Side-chain changes in a nanobody designed against a barstar domain protein

The target is a barstar (barnase inhibitor) domain-containing protein from Actinomycetes.

Target sequence: MSEREYFACLGRRPGMFVGTASSFHQLTAFLTGYDQHAMRHGGQGLTGWHEWLVGGRGRSCNHAWPGQVLHIALPEGWNNIADLPPKDEKHAIKVLFQLLDEFAAEREASPGAQNSD

Starting nanobody, numbered sequentially along the chain: QVQLVETGGGLVQPGGSLRLSCTASGFLFFIYRMHWVRQAPGKGLEWLSSIYGYGDDISYADSVKGRFTISRDNAKNTLYLQMNSLQPDDTAVYFCARGSRFTRGGSFAYWGQGTQVTVSS

In silico complex, binder last:
Amino acid sequence: MSEREYFACLGRRPGMFVGTASSFHQLTAFLTGYDQHAMRHGGQGLTGWHEWLVGGRGRSCNHAWPGQVLHIALPEGWNNIADLPPKDEKHAIKVLFQLLDEFAAEREASPGAQNSD
Amino acid sequence: QVQLVETGGGLVQPGGSLRLSCTASGFLFFIYRMHWVRQAPGKGLEWLSSIYGYGDDISYADSVKGRFTISRDNAKNTLYLQMNSLQPDDTAVYFCARGSRFTRGGSFAYWGQGTQVTVSS
Repeated sequence: MSEREYFACLGRRPGMFVGTASSFHQLTAFLTGYDQHAMRHGGQGLTGWHEWLVGGRGRSCNHAWPGQVLHIALPEGWNNIADLPPKDEKHAIKVLFQLLDEFAAEREASPGAQNSD
Repeated sequence: QVQLVETGGGLVQPGGSLRLSCTASGFLFFIYRMHWVRQAPGKGLEWLSSIYGYGDDISYADSVKGRFTISRDNAKNTLYLQMNSLQPDDTAVYFCARGSRFTRGGSFAYWGQGTQVTVSS
């Protein structure tokens, strides 16, 4: 199973992975753990993900990658990543998995996550 | 499947105007920097302009600055190039290309088939 297929499975049935009603915060915590495990065991994990989310624009915010996803999904802003309004949370989860799919596809086309200017 | 389809090319007299469109599908259009590139007969590729996802951070090559205007409509997944004051040297096949979020420039992995622009008397 490829990483892209794995992210797609997670996005289709997140409750099967986190065992509850799937909140944005729970899913980003799960993906953080997935990445930490991969880094300890030589897996790909989310290598390049934060850089990809920033998009190479030369402008940045100091947020960790869950906040970067929320900047894209909720451009008007949010108050608490762990307690999003239900409509915003549903939208943020949808955008999270759309971004993961795009990231995985682009990372496969650019092994080693090299960027050139 | 990433698809980019250019339209709006044609024959135009010197000094004329033309608007190119590029319709995108198969990816999240709004998160990618988009580019216009052209290839004149028997010549290499020439980068013309780019625009970031939300329509910001616009850049132009010196050869087209002041005459060409790049824009995008993220609701329609469409990139535009308004070309004014066209001259015979602008005769080329015009391509739209999708930027990589890992790289700022150089080679492009995804482009359309192009649209022909011919400027002649």

All structures and binding effects described here are computed, and none has been measured.

The first variant makes the change Phe102→Leu in CDR3 of the starting nanobody, which serves as the initial template. The phenylalanine rests against target Gly48, Trp52, Phe103, Glu106 and Arg107. The prediction flags the change as possibly neutral for affinity, and the template stays. Leucine keeps only the Trp52 contact, and binder Arg101 loses its backbone hydrogen bond to target Glu106. New contacts from binder Tyr54 to target Ile72 and Pro75 may offset these losses.

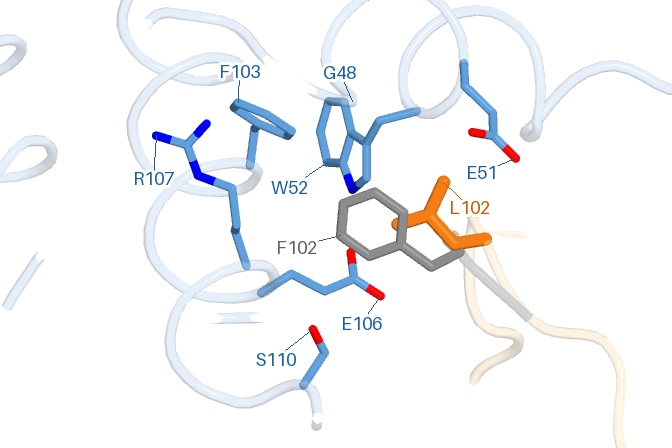
Phe102→Leu near target Trp52, Phe103 and Glu106, with the old side chain in gray, the new one in orange and target residues in blue. These views use one predicted model apiece and draw its polar contacts as dashes; some don't hold up in repeat predictions, and the text doesn't count them.

In CDR1, Tyr32→Gln replaces a residue that hydrogen-bonds to target Glu102. The change is likely a setback for predicted binding and is not kept. The variant has no reliable bound structure. Glutamine can also donate a hydrogen bond, but it may lack the reach and rigidity of the tyrosine ring.

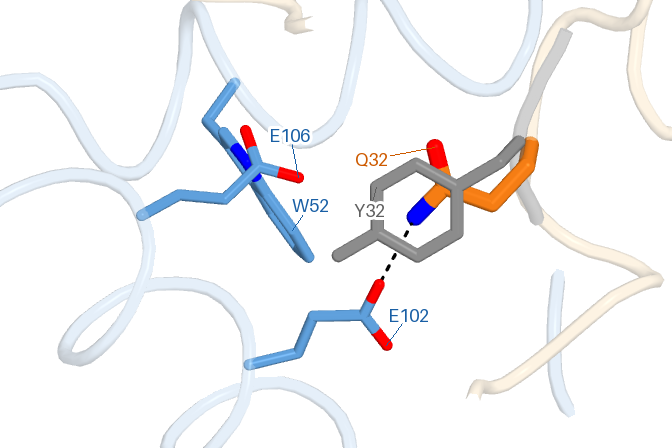
Tyr32→Gln beside target Trp52, Glu102 and Glu106.

Tyr52→Asn alters a CDR2 residue that lies against target Arg57. The prediction classes it as strongly affinity-enhancing, and this variant becomes the template. Asparagine makes no consistent contact of its own, and the nanobody shifts on the target. Binder Leu28 now packs against target Leu99 in place of Glu102, while binder Ile31 leaves target Trp52 and Leu99. These contacts do not explain so large a gain, though the smaller side chain may let the loop settle more comfortably.

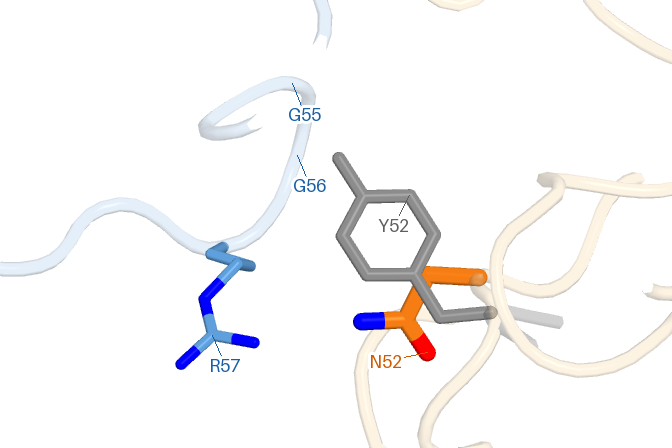
Tyr52→Asn beside target Gly55, Gly56 and Arg57.

With Asn52 carried forward, Tyr54→Trp replaces a CDR2 residue that both packs against and hydrogen-bonds to target Arg57. It is best thought of as a large downgrade to predicted binding. No dependable pose emerges, perhaps because the bulkier indole fits poorly against this target loop.

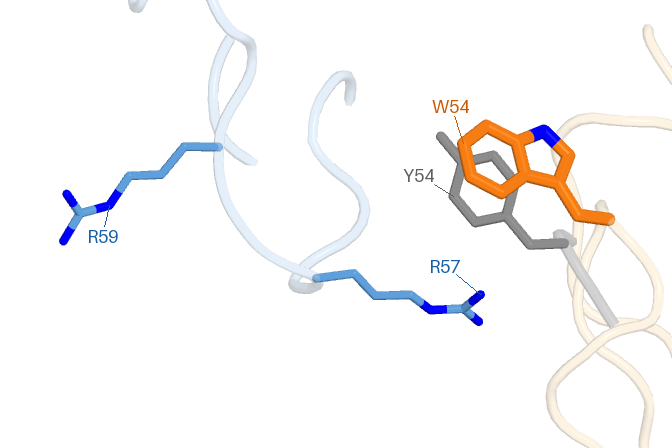
Tyr54→Trp with target Arg57 and Arg59.

Ser100→Gly removes the side chain of a CDR3 residue that hydrogen-bonds to target Glu106. According to the prediction, the variant binds far worse than the template, and its position on the target is uncertain. Glycine has no hydroxyl to offer the carboxylate and also makes the backbone more flexible, either of which could be responsible.

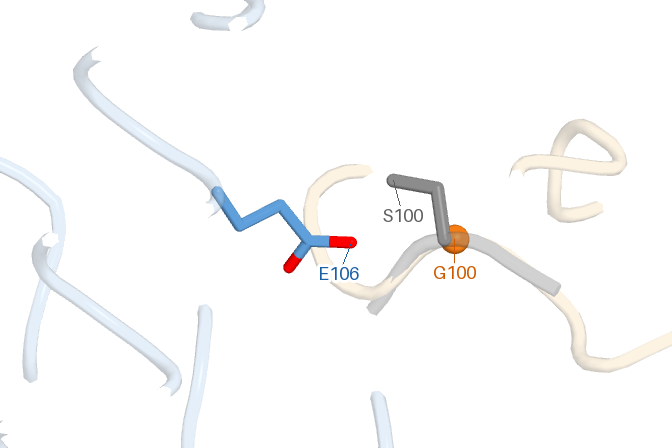
Ser100→Gly next to target Glu106.

Phe102→His changes the CDR3 residue that, in this template, contacts target Trp52, Phe103, Glu106 and Arg107 and bonds to Glu106 through its backbone. The prediction flags a possible large loss of affinity. The complex cannot be modelled with confidence. Histidine is aromatic but polar, and since leucine is tolerated in the starting design, hydrophobicity probably matters more here than a ring.

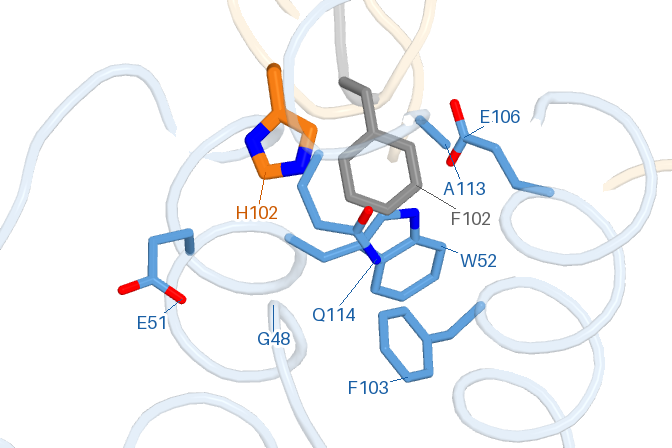
Phe102→His among target Trp52, Phe103 and Glu106.

Phe102→Arg puts a positive charge in place of the same ring, beside target Trp52, Phe103, Glu106 and Arg107. This is likely a severe setback for predicted binding, and it yields no trustworthy pose. Arginine could in principle pair with Glu106, but burying a charge against two aromatic residues and near another arginine probably costs more than the pairing returns.

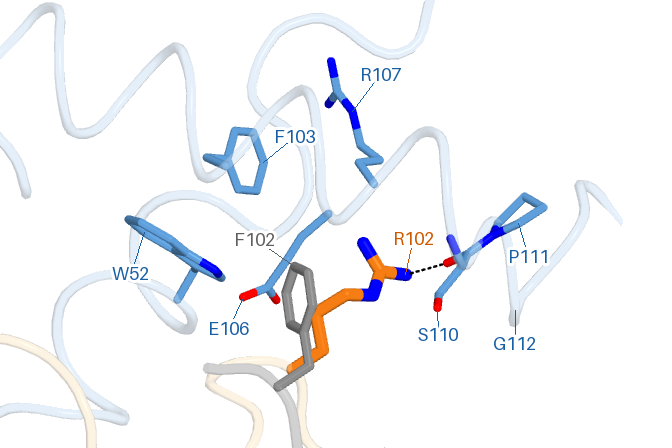
Phe102→Arg among target Trp52, Phe103, Glu106 and Arg107.

Tyr32→Thr places a short, branched residue where the CDR1 tyrosine hydrogen-bonds to target Glu102. Its computed classification is strongly affinity-reducing. The binding geometry is unresolved, but taken with the glutamine variant, the result suggests that a polar group is not enough without a long, rigid side chain to present it.

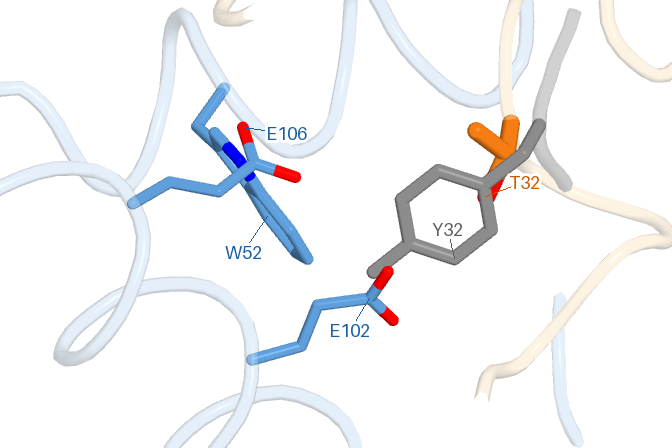
Tyr32→Thr with target Trp52, Glu102 and Glu106.

Tyr54→Glu brings an acid to CDR2, where tyrosine leans on target Arg57 and hydrogen-bonds to it. This can be regarded as neutral for predicted binding, so the template keeps Tyr54. Glutamate forms a salt bridge with Arg57, which plausibly makes up for the lost contacts. The position appears to accept either partner for the arginine, though not the bulk of tryptophan.

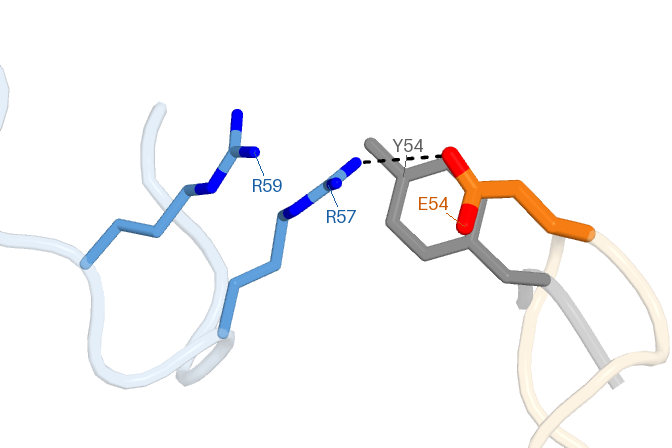
Tyr54→Glu with target Arg57 and Arg59.

Arg101→Lys alters a CDR3 residue that hydrogen-bonds to the backbone of target Trp52 and Leu53, packs against Trp52, and bonds to target Glu106 through its own backbone. The variant is predicted to bind better than the template and takes its place. Lysine keeps the Trp52 and Glu106 interactions and exchanges the Leu53 bond for one to target Gly55. Binder Ile31 and Tyr32 also gain packing against target Trp52, and Ile31 reaches target Arg57. The compact amine may suit the carbonyls at this helix end while letting CDR1 draw closer.

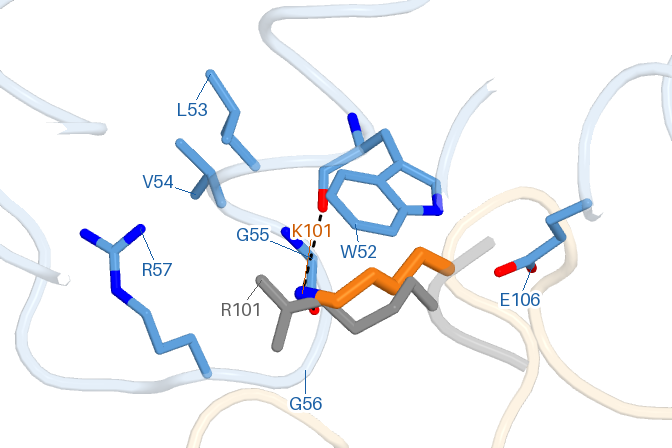
Arg101→Lys beside target Trp52, Leu53, Gly55 and Glu106.

On the template carrying Asn52 and Lys101, Lys101→Phe substitutes a ring for the side chain that bonds to the backbone of target Trp52 and Gly55. The calculation flags a possible steep fall in affinity and gives no reliable placement. Phenylalanine cannot donate side-chain hydrogen bonds, so it probably leaves those backbone groups without a partner.

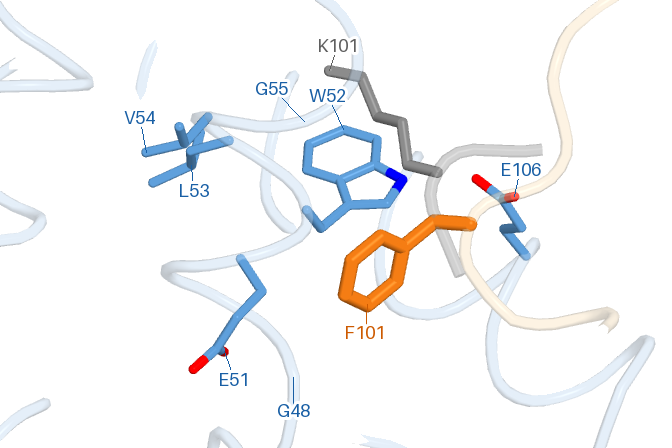
Lys101→Phe near target Trp52, Gly55 and Glu106.

Lys101→Gly removes that same side chain from its place against target Trp52 and Gly55. The change is likely a major setback for computed binding. Glycine retains only the backbone bond to target Glu106, and binder Arg33 and Tyr54 lose their packing against target Gly56 and Gly58, respectively. Binder Ile31, Asn52 and Tyr54 gain hydrogen bonds to target Arg57, but these apparently cannot replace the lysine.

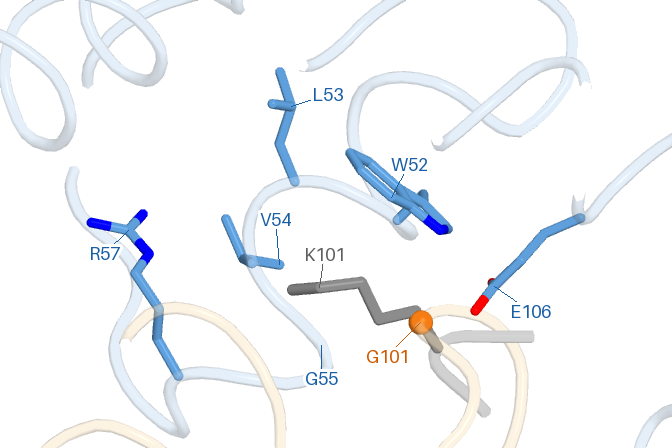
Lys101→Gly near target Trp52, Gly55, Arg57 and Glu106.

Asp56→Phe changes a CDR2 residue that only grazes target Gly58 and Arg59. The prediction classes it as sharply affinity-reducing, with no well-defined complex. Such light contact does not explain the loss, although the negative charge may complement the target's nearby arginines, or the ring may crowd the loop.

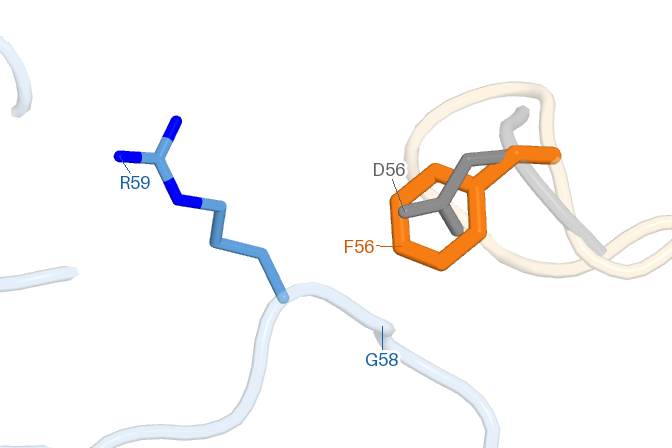
Asp56→Phe, laid onto the template's pose, near target Gly58 and Arg59.

Gly53→Ala adds a methyl group where the CDR2 backbone hydrogen-bonds to the backbone of target Gly56 and Arg57. It amounts to a large downgrade in modelled binding. Alanine packs against Arg57, but the backbone bonds disappear. CDR1 also rearranges, with binder Ile31 moving from target Arg57 and Ile72 to Leu99. Close pairing of the two backbones probably depends on glycine's small size or conformational freedom.

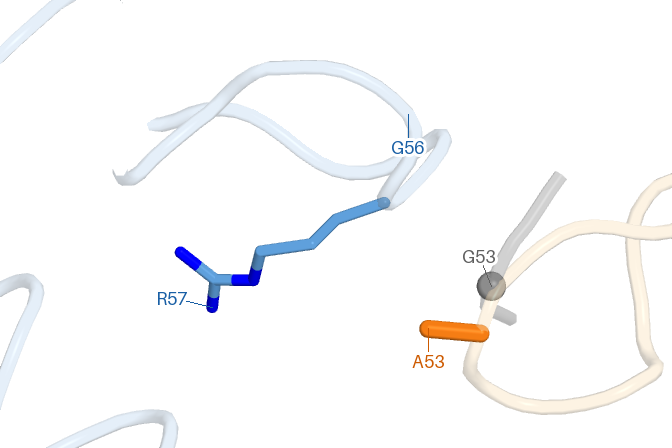
Gly53→Ala beside target Gly56 and Arg57.

Gly106→Asp adds a charge at a CDR3 position with no lasting target contact. According to the prediction, the variant binds about as well as the template, which is retained. Aspartate makes no consistent contact either and presumably faces solvent.

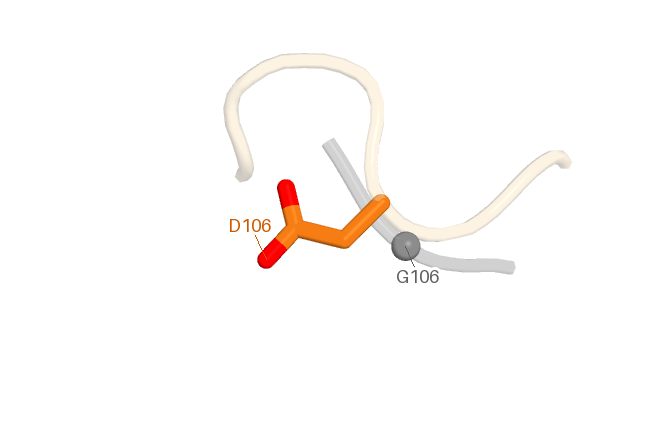
Gly106→Asp, with no target residue close enough to be drawn.

Thr103→Ser removes a methyl group from another CDR3 residue with no lasting target contact. The prediction flags a possible affinity gain, and the variant becomes the template. Serine also has no stable partner on the target, so contacts do not explain the result. Removing the branch may help the loop position its neighbours, Lys101 and Phe102.

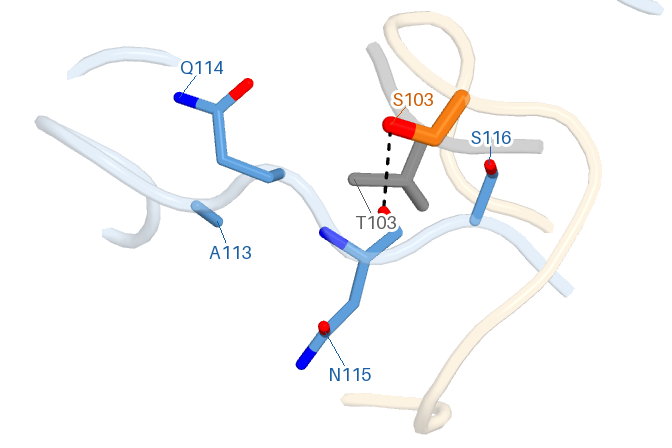
Thr103→Ser with target Ala113, Gln114, Asn115 and Ser116.

With Ser103 carried forward, Phe108→Tyr adds a hydroxyl to a CDR3 ring that does not consistently touch the target. It is likely a wash for predicted binding and is not adopted. Tyrosine finds no regular partner, which would account for the indifference.

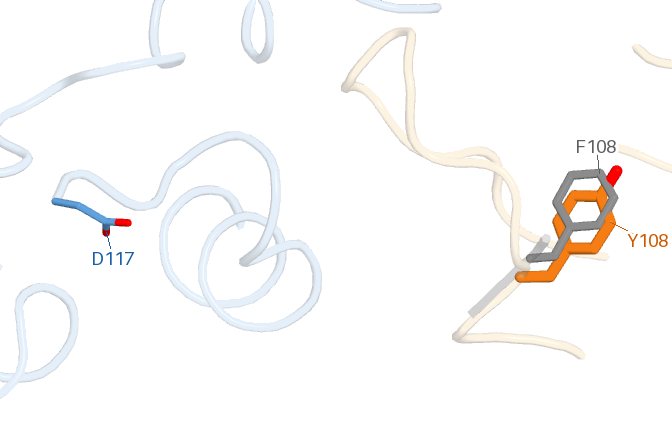
Phe108→Tyr with target Asp117.

Ser107→Tyr enlarges a CDR3 residue that just brushes target Asp117. The prediction classes it as affinity-neutral, and the template keeps serine. Tyrosine hydrogen-bonds to the backbone of target Ala109 and lies against target Pro111. These residues are near the end of the target chain, where flexibility may make added contacts worth little.

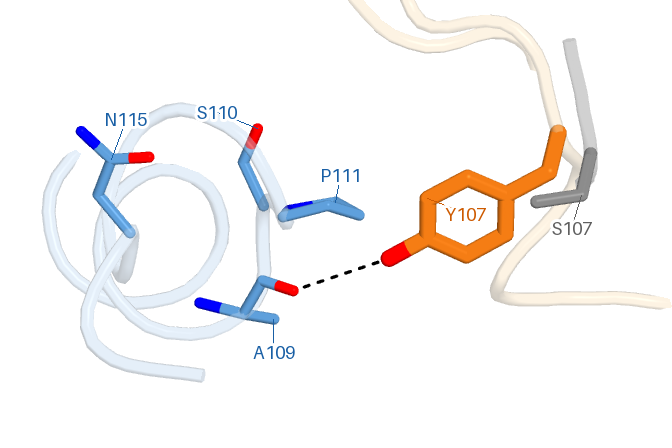
Ser107→Tyr near target Ala109, Ser110, Pro111 and Asn115.

The best design overall combines Tyr52→Asn, Arg101→Lys and Thr103→Ser. It is predicted to bind far better than the starting nanobody, and its interface is modelled with confidence.

Final sequence: QVQLVETGGGLVQPGGSLRLSCTASGFLFFIYRMHWVRQAPGKGLEWLSSINGYGDDISYADSVKGRFTISRDNAKNTLYLQMNSLQPDDTAVYFCARGSKFSRGGSFAYWGQGTQVTVSS

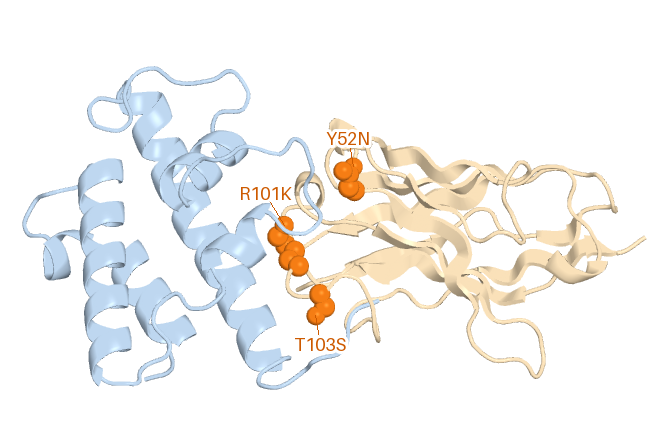
The whole final complex, with the target in pale blue, the binder in pale orange and the side chains that differ from the start as orange spheres.

The predictions favor a binder that surrounds target Trp52, hydrogen-bonds to the helical residues Glu102 and Glu106, and follows the target loop from Gly55 to Arg59. In CDR3, this means serine at 100 to meet target Glu106, lysine in preference to arginine at 101 to meet the backbone of target Trp52 and Gly55, and a hydrophobic residue at 102 against target Trp52 and Phe103. Serine is preferred to threonine at binder position 103, for reasons that remain unclear. In CDR1, Tyr32 links target Trp52 and Glu102, while Leu28, Phe30 and Ile31, which are not varied here, supply further nonpolar packing.

Along the target loop, the predictions favor backbone pairing through binder Arg33, Gly53 and Tyr54, with asparagine over tyrosine at 52, tyrosine or glutamate at 54, and aspartate retained at 56. They argue against adding bulk at binder positions 53, 54 and 56, shortening Tyr32, removing the hydrogen-bond donors at 100 and 101, and placing a polar or charged side chain at 102.